# Redesigning a nanobody against a salmonid pyrin domain-containing protein

The target is a pyrin domain-containing protein from Salmoninae, and the binder is a nanobody. Numbering is sequential along each chain.

Target sequence: MIIVVFHCLDVSRSYNAWIGILRRLLATLEELVTDELKMFQWFLNQNVLEGFSSIPSSRLENADRQDTVDKMVETYGPEGAVKISLEILRKMDQNNLAENLIICP

Starting binder, the first baseline: QVQLQESGGGLVQAGGSLRLSCAASGSISSFNYMGWYRQAPGKLRELVAAIFRNGGAYYADSVKGRFTISRDNAKNTVYLQMNSLKAEDTAVYYCNAVRRIRGVRYPYWGQGTQVTVSS

The predicted pose of the binder on its target:
Amino acid sequence: MIIVVFHCLDVSRSYNAWIGILRRLLATLEELVTDELKMFQWFLNQNVLEGFSSIPSSRLENADRQDTVDKMVETYGPEGAVKISLEILRKMDQNNLAENLIICP
Amino acid sequence: QVQLQESGGGLVQAGGSLRLSCAASGSISSFNYMGWYRQAPGKLRELVAAIFRNGGAYYADSVKGRFTISRDNAKNTVYLQMNSLKAEDTAVYYCNAVRRIRGVRYPYWGQGTQVTVSS
């Protein structure tokens, strides 16, 4: 799992690869209905994710999917945002979405 | 087709407790998550709590610390333990279950059970 994520993120040496990561994160969150997005944001606020500081609920209040991606990248960087998103999706039992996030052409 | 049947609603005094049950007609291990919604008269239906297949749980801020969601896979039942009940908890409570197959979301709903909290 970590090895596959690491391979995809190796292309982040270019601006196009970095933009690709942001688009993939947004596409993944667009698959969640509103209540599922609230669940995802709740996990970002909880101190239950190893190695990641929580994002305070005030920074996610009324956040849409784009805002949520922006806050994750701001807080954790592009690679960290992918890693935390994978962990949250797995905790939500959204394994198909997690797999789609790490797939690299 | 999966059917969900809620039970355990009723009239209770403020500060009291109730336990809601949601029995499924099939295996609940097939759902990615199950949860409880509530709808008060004139208000939108809102998510109260959810439990994921792996055992993690989500709680709305309005119920955190007072409500506990749990499940029994052997009985194909999900529970909502509601403690320290308040008048604002008065609503019809609906059981919900979601299966996601290859990204496609399949929601299932029960018919609801009334919870009324009196002062």

Nothing described here has been made or tested in a laboratory; the structures and the binding effects alike are computed predictions.

## Tyr33→Lys with Arg100→Thr

Binding to the target under Tyr33→Lys and Arg100→Thr is predicted to be severely impaired. In the baseline, Tyr33 in CDR1 hydrogen-bonds to target Glu36 and packs against Glu36 and Met39. Arg100 in CDR3 forms a salt bridge with Glu36, hydrogen-bonds to Gln94 and packs on Gln94 and Leu97. The variant's pose is too uncertain to read new contacts from. A plausible contributor is the loss of Arg100's charge and reach, since threonine is short and neutral. The starting design remains the baseline.

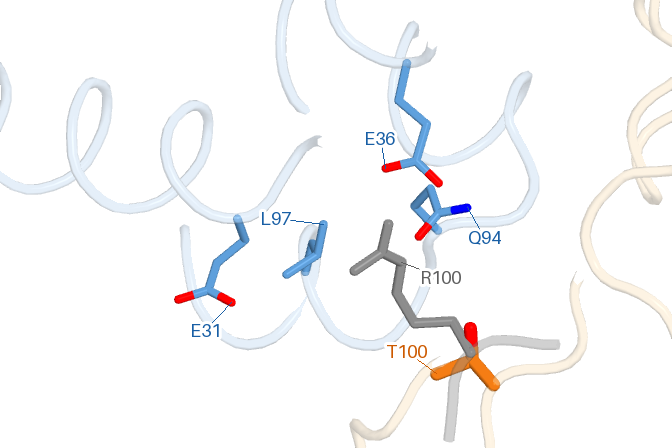
Close-up of Arg100→Thr laid onto the earlier design's pose, with the old side chain gray, the new one orange and target residues Glu31, Glu36, Gln94 and Leu97 blue. Each close-up shows one of several predicted models, with close polar atoms joined by dashes; the text goes by what most predictions agree on, which may be fewer bonds.

## Ala57→Phe with Tyr59→Gln

The complex formed by the target and the binder bearing Ala57→Phe and Tyr59→Gln is predicted to be much tighter than with the baseline. Both positions are in CDR2, and both original residues make only slight contact with target Trp42. Phe57 touches Trp42 and Phe43, still lightly, while the backbone of Gln59 hydrogen-bonds to Trp42. Asn54 gives up its packing on Lys91. A larger aromatic side chain probably suits this aromatic patch, but such modest contact changes don't fully explain so large a gain. Both mutations enter the baseline.

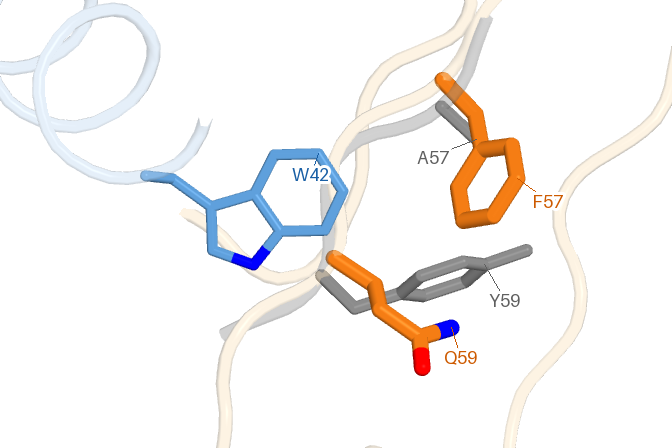
Close-up of Ala57→Phe and Tyr59→Gln beside target residue Trp42.

## Gly56→Asn with Arg100→Tyr

In this binder, Gly56→Asn and Arg100→Tyr are predicted to boost binding. Gly56, in CDR2, has no steady contact with the target; Asn56 packs on Lys91 and its side chain hydrogen-bonds to that residue's backbone. In CDR3, Arg100 gives up its salt bridge with Glu36 and a hydrogen bond to the backbone of Glu31. Tyr100 nevertheless hydrogen-bonds to Glu36 and Gln94 and packs on Gln94. The new polar contacts at Asn56 may outweigh the lost charge pairing, though the two effects can't be separated. Both mutations are carried forward.

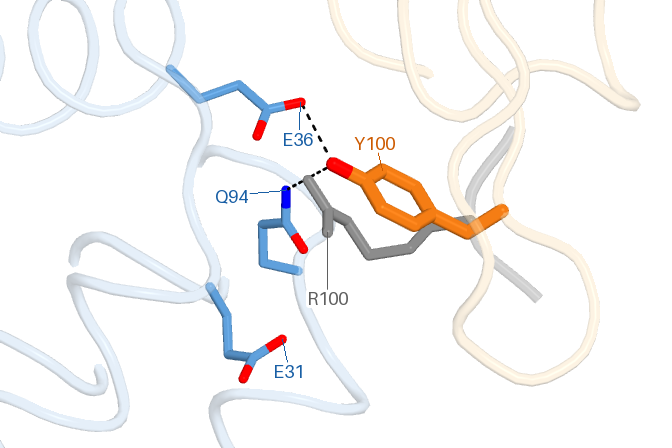
Close-up of Arg100→Tyr beside target residues Glu31, Glu36 and Gln94.

## Phe52→Pro with Arg53→Val

Note on Phe52→Pro and Arg53→Val: binding is predicted to go down sharply. In the baseline, Phe52 in CDR2 packs among target residues Met39, Phe43 and Met92, and its neighbor Arg53 packs on Asp93 and forms a salt bridge with it. The model finds no dependable placement for the variant. Proline lacks the aromatic ring and valine the positive charge, so both anchors are likely weakened. The baseline is unchanged.

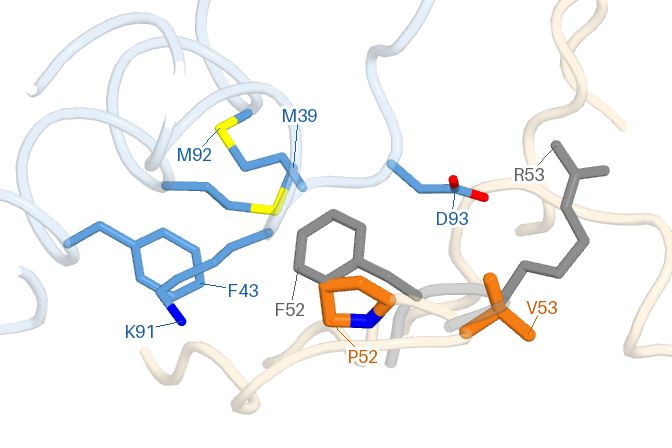
Close-up of Phe52→Pro and Arg53→Val beside target residues Met39, Phe43, Lys91, Met92 and Asp93.

## Tyr33→Thr with Tyr58→His

With Tyr33→Thr and Tyr58→His, the binder is predicted to bind the target much less tightly. Tyr33 contacts Glu36 and Met39 in the baseline, whereas Thr33 packs on Trp42. Tyr58, in CDR2, normally packs on Met39 and Trp42; His58 packs on Phe43 instead. The whole binder adopts a different pose, so these are not simple local swaps. Losing two large tyrosine side chains probably removes much of what holds the original arrangement. Neither mutation is kept.

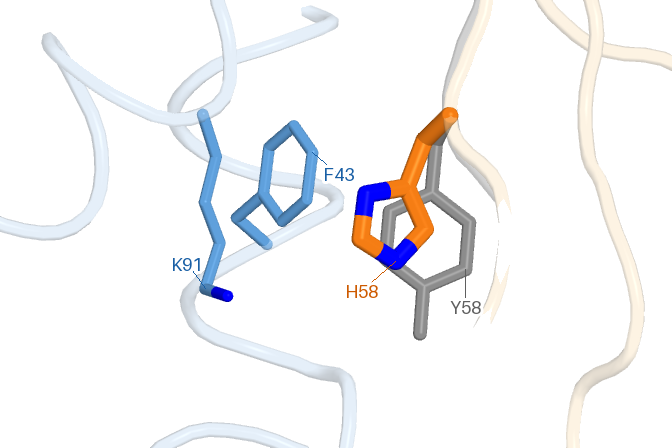
Close-up of Tyr58→His, with the old binder laid onto the new pose, beside target residues Phe43 and Lys91.

## Tyr33→Arg with Tyr58→Val

Binding to the target under Tyr33→Arg and Tyr58→Val is predicted to be severely impaired. Arg33 gains a salt bridge with Glu36 and still packs on Glu36 and Met39. Val58 keeps contact with Met39 and Trp42 and adds Phe43. Yet the pose shifts, and Leu47 loses its packing on Asp35, as does Ala50 on Met39. Valine's smaller, non-aromatic side chain may support the interface less well than tyrosine; the gained charge pair evidently doesn't compensate. The baseline stands.

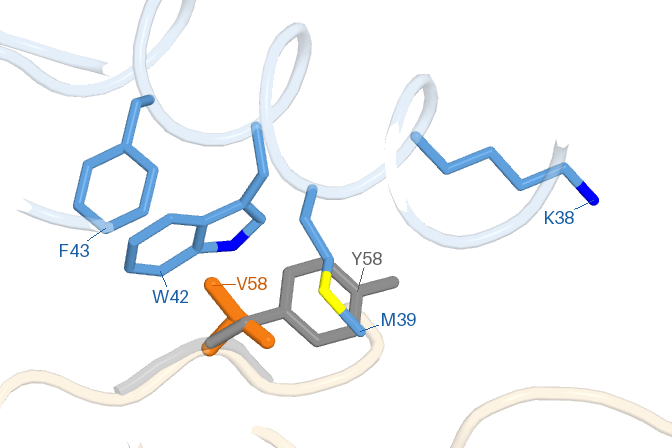
Close-up of Tyr58→Val beside target residues Lys38, Met39, Trp42 and Phe43.

## Asn56→Ile with Phe57→Tyr

The complex formed by the target and the binder bearing Asn56→Ile and Phe57→Tyr is predicted to be looser than with the baseline. Ile56 packs on Phe43 and Lys91 but loses the hydrogen bond that Asn56 makes to the backbone of Lys91, because its hydrocarbon side chain cannot form one. Phe57 packs on Trp42, while Tyr57 makes only light contact with Trp42 and Phe43. Nearby, Ala50 loses its packing on Met39 and Asn54 its hydrogen bond to the backbone of Arg90. Asn56 and Phe57 stay.

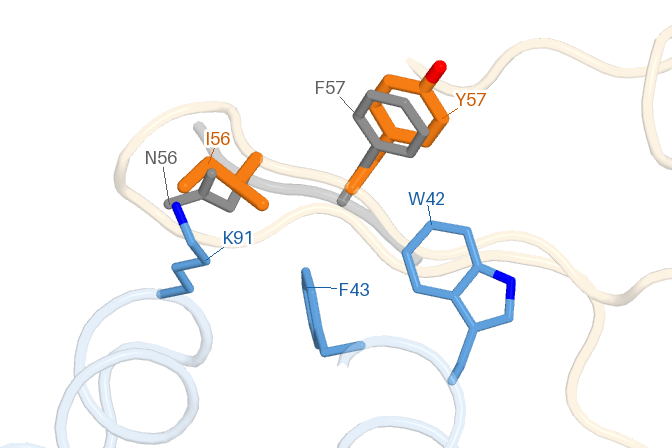
Close-up of Asn56→Ile and Phe57→Tyr beside target residues Trp42, Phe43 and Lys91.

## Asn54→Leu with Tyr100→Phe

In this binder, Asn54→Leu and Tyr100→Phe are predicted to reduce binding greatly. Asn54, in CDR2, hydrogen-bonds to the backbones of Arg90 and Lys91; Leu54 only grazes Arg90. Phe100 retains the packing on Gln94 but loses the hydrogen bonds Tyr100 makes to Glu36 and Gln94. Arg105 gains a hydrogen bond to the backbone of Glu31, apparently too little to compensate. Both new side chains are nonpolar, so the likeliest cost is the lost hydrogen bonding. The baseline remains as it was.

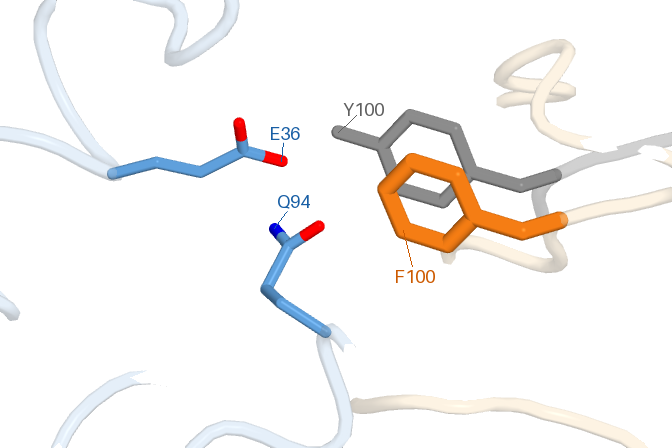
Close-up of Tyr100→Phe beside target residues Glu36 and Gln94.

## Tyr33→Met with Tyr100→Asn

Note on Tyr33→Met and Tyr100→Asn: binding is predicted to stay about where it is. Met33 keeps the packing on Met39 but loses contact with Glu36, and Asn100 makes only slight contact with Gln94. Asn32 and Asn56 also lose hydrogen bonds to the backbones of Asp93 and Lys91, and Ala50 its packing on Met39. Arg105 gains a hydrogen bond to the backbone of Glu31. Met33's remaining hydrophobic contact may help, but the contacts as a whole would suggest a weaker complex, so the even result is not well explained. The baseline keeps both tyrosines.

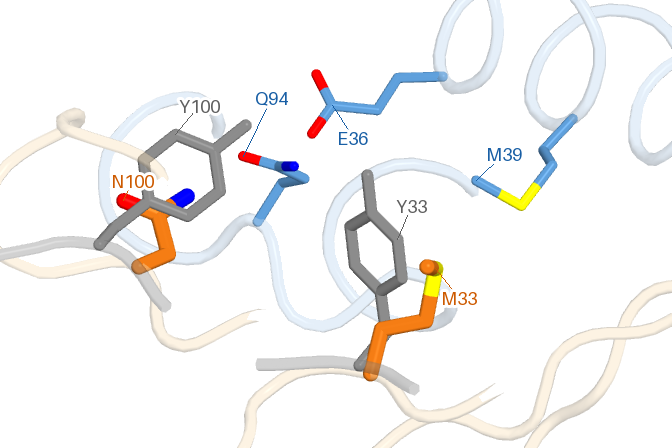
Close-up of Tyr33→Met and Tyr100→Asn beside target residues Glu36, Met39 and Gln94.

## Phe52→His with Arg105→Gly

With Phe52→His and Arg105→Gly, the binder is predicted to bind the target much less tightly. Phe52 packs on Met39, Phe43 and Met92 in the baseline. Arg105, in CDR3, packs on Val33 and forms a salt bridge with Glu36. The variant has no trustworthy pose, so its replacement contacts remain unknown. Histidine is more polar than phenylalanine, and glycine has no side chain with which to pair with Glu36; either change could contribute. Neither is adopted.

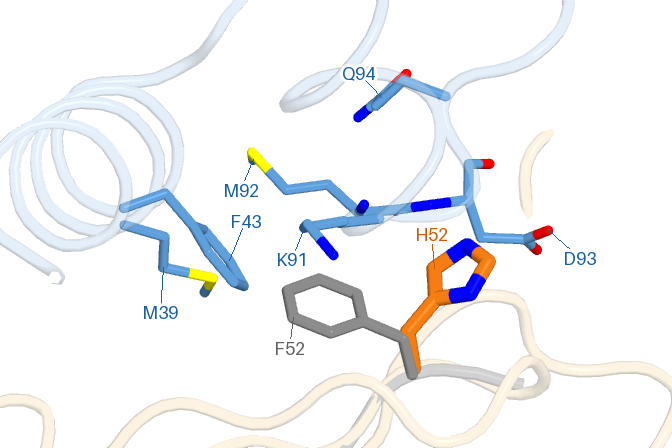
Close-up of Phe52→His laid onto the earlier design's pose, beside target residues Met39, Phe43, Lys91, Met92, Asp93 and Gln94.

## Asn32→Ser with Arg105→Asp

Binding to the target under Asn32→Ser and Arg105→Asp is predicted to be severely impaired. Asn32, in CDR1, hydrogen-bonds to the backbone of Asp93, while Arg105 pairs with Glu36 and packs on Val33. Again the prediction settles on no reliable pose. Arg105→Asp replaces a positive charge with a negative one near the acidic Glu36, so repulsion is a reasonable suspect, although the part played by Ser32 can't be isolated. The baseline is retained.

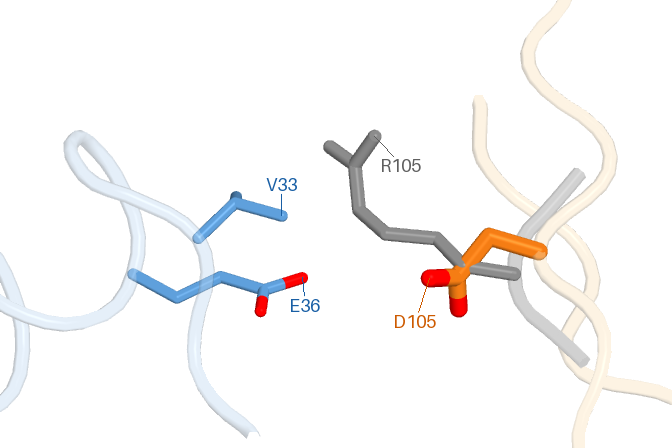
Close-up of Arg105→Asp laid onto the earlier design's pose, beside target residues Val33 and Glu36.

## Asn54→Gly with Tyr58→Trp

The complex formed by the target and the binder bearing Asn54→Gly and Tyr58→Trp is predicted to be much looser than with the baseline. Gly54 has no steady contact, so the hydrogen bonds from Asn54 to the backbones of Arg90 and Lys91 disappear. Trp58 still packs on Met39 and Trp42, as Tyr58 does. Elsewhere, Ala50 loses its packing on Met39, Asn56 its hydrogen bond to the backbone of Lys91, and the backbone of Gln59 its hydrogen bond to Trp42. Glycine's missing side chain accounts for part of the loss; tryptophan's bulk may disturb the rest. Neither mutation is kept.

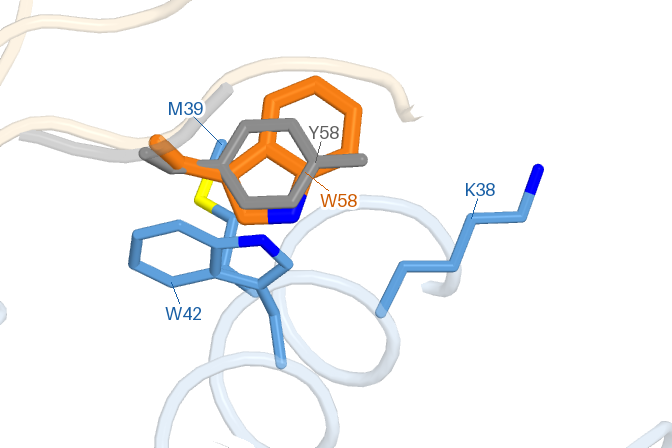
Close-up of Tyr58→Trp beside target residues Lys38, Met39 and Trp42.

## Asn54→Thr with Pro107→Ser

In this binder, Asn54→Thr and Pro107→Ser are predicted to boost binding. Thr54 keeps a hydrogen bond to the backbone of Lys91, loses the one to Arg90, and packs on Lys91 and Asp93. Position 107, in CDR3, has no steady target contact before or after. Asn56 gains packing on Phe43 but loses its hydrogen bond to the backbone of Lys91, and Ala50 loses its packing on Met39. Threonine may help by combining a hydroxyl with a small nonpolar surface, though any indirect effect of Ser107 remains open. Both mutations join the baseline.

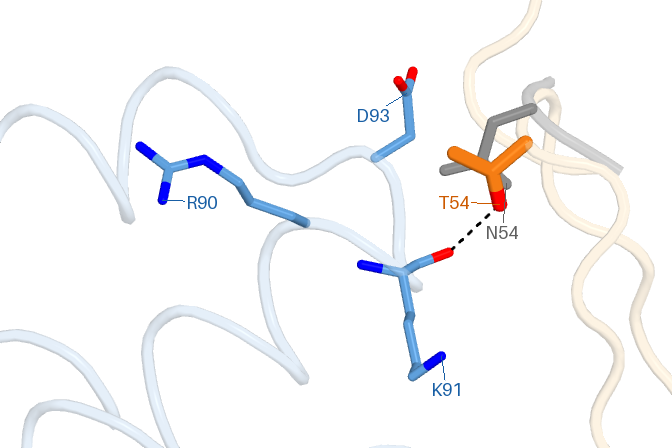
Close-up of Asn54→Thr beside target residues Arg90, Lys91 and Asp93.

## Tyr100→Leu with Arg105→Asp

Note on Tyr100→Leu and Arg105→Asp: binding is predicted to go down sharply. Tyr100 hydrogen-bonds to Glu36 and Gln94, and Arg105 pairs with Glu36. No confident arrangement emerges for the variant. Leucine cannot replace the side-chain hydrogen bonds, and aspartate brings a negative charge toward Glu36, so polar complementarity probably suffers at both positions. The baseline does not change.

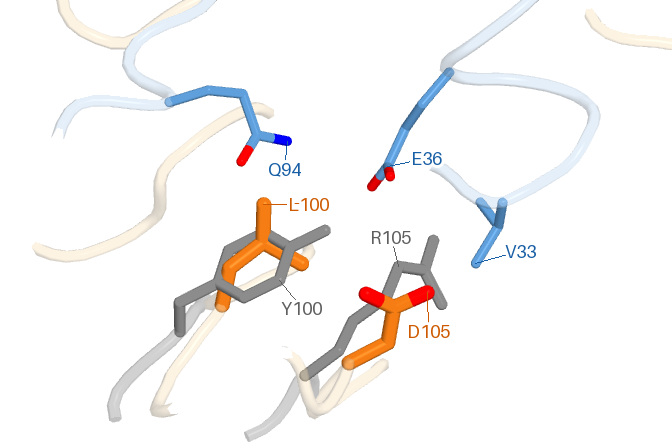
Close-up of Tyr100→Leu and Arg105→Asp laid onto the earlier design's pose, beside target residues Val33, Glu36 and Gln94.

## Asn32→Glu with Tyr58→Ser

With Asn32→Glu and Tyr58→Ser, the binder is predicted to bind the target much less tightly. In the current baseline, Asn32 hydrogen-bonds to both the backbone and the side chain of Asp93, and Tyr58 packs on Lys38, Met39 and Trp42. The variant's pose is unreliable. Glutamate probably meets repulsion from Asp93, while serine is too small to replace tyrosine's aromatic surface. Asn32 and Tyr58 are retained.

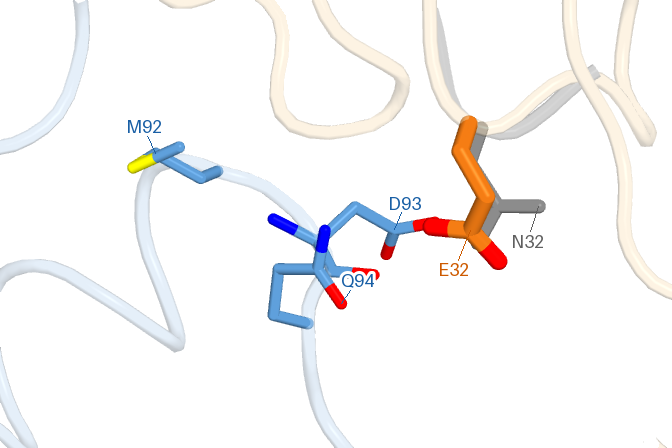
Close-up of Asn32→Glu laid onto the earlier design's pose, beside target residues Met92, Asp93 and Gln94.

## Phe52→Leu with Tyr100→His

Binding to the target under Phe52→Leu and Tyr100→His is predicted to be severely impaired. Phe52 packs on Met39, Phe43 and Met92, while Tyr100 serves Glu36 and Gln94. The model gives no firm pose from which to judge the new contacts. Leucine is hydrophobic but smaller and not aromatic, which may leave the Phe52 site poorly filled; the share due to His100 is unknown. The baseline holds.

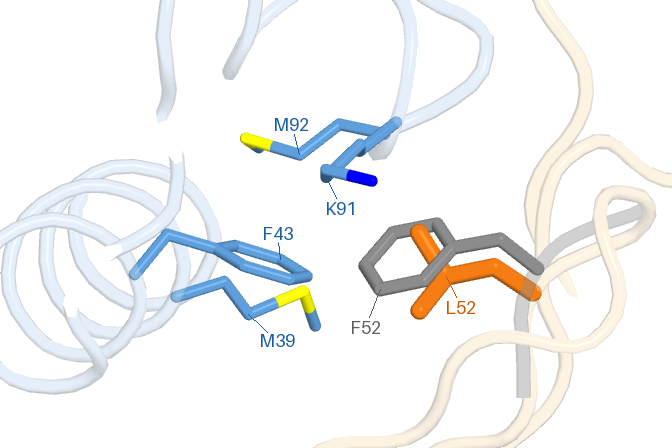
Close-up of Phe52→Leu beside target residues Met39, Phe43, Lys91 and Met92.

## Phe57→Met with Arg105→Gly

The complex formed by the target and the binder bearing Phe57→Met and Arg105→Gly is predicted to be much looser than with the baseline. Phe57 packs on Trp42, and Arg105 packs on Val33 and pairs with Glu36. Once more, the variant lacks a dependable pose. Methionine gives up the aromatic ring and glycine the positive charge, so either loss could matter. Neither mutation is accepted.

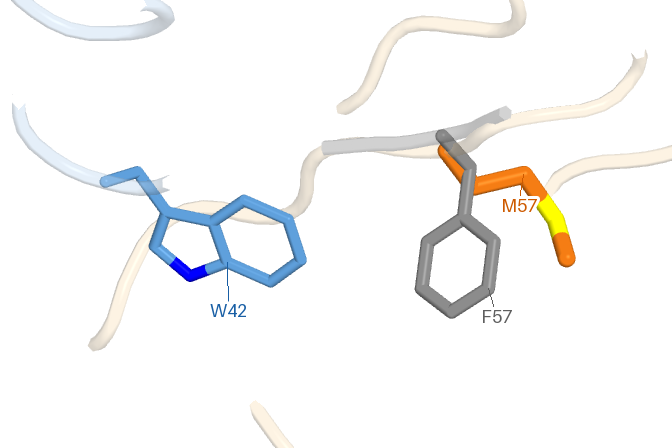
Close-up of Phe57→Met beside target residue Trp42.

## The overall best design

The best design combines Asn54→Thr, Gly56→Asn, Ala57→Phe, Tyr59→Gln, Arg100→Tyr and Pro107→Ser. It is predicted to bind far better than the starting binder, with a confidently modelled interface.

Final binder: QVQLQESGGGLVQAGGSLRLSCAASGSISSFNYMGWYRQAPGKLRELVAAIFRTGNFYQADSVKGRFTISRDNAKNTVYLQMNSLKAEDTAVYYCNAVRYIRGVRYSYWGQGTQVTVSS

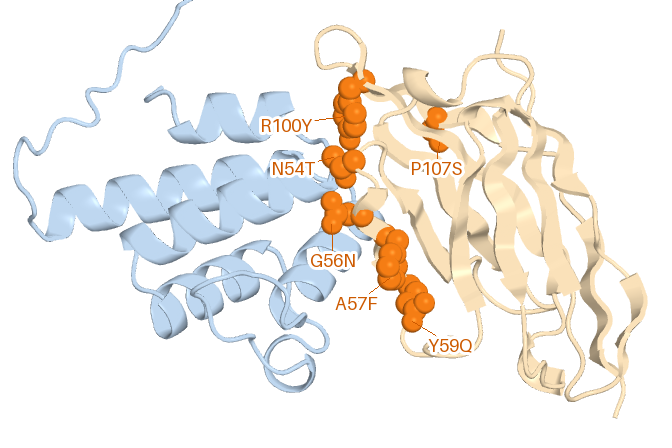
The whole final complex, with the target pale blue, the binder pale orange and the side chains that differ from the start shown as orange spheres.

## What this target wants from a binder

The predictions favor a binder that joins an aromatic CDR2 surface to well-placed polar and charged contacts. Every variant changes two positions, so these lessons describe patterns rather than proven single-residue effects.

On the target's Met39, Trp42, Phe43 and Met92 surface, the favored residues are Phe52, Phe57 and Tyr58. Proline, histidine and leucine at 52, and histidine, valine, tryptophan and serine at 58, all appear in much weaker predicted complexes. At 57, phenylalanine arrives with a large gain, while tyrosine and methionine appear in losing pairs.

Along Arg90 to Asp93, position 54 favors a small side chain that can hydrogen-bond: threonine does best, asparagine serves well, and leucine and glycine accompany large losses. Asn56 is preferable to isoleucine in the pairs tried. Asn32 and Arg53 suit Asp93; adding a negative charge at 32 or removing the positive one at 53 looks unwise.

Near Glu36, Arg105 is best kept, since glycine and aspartate each fall far behind in two different pairings. Tyr100 offers hydrogen bonds to Glu36 and Gln94, and Tyr33 adds contact with Glu36 and Met39. These two tyrosines are not strictly essential, because Met33 with Asn100 is predicted to do about as well. Nor is extra positive charge a dependable remedy: Arg33 gains a salt bridge in a variant that still fares far worse.

Tyr37 and Leu47 also contact the target, at Asp35 and Met39, but neither is varied, so keeping them is the cautious choice. The main things to avoid are lost aromatic surface in CDR2, negative charge facing Glu36 or Asp93, and nonpolar replacements where a side chain supplies hydrogen bonds.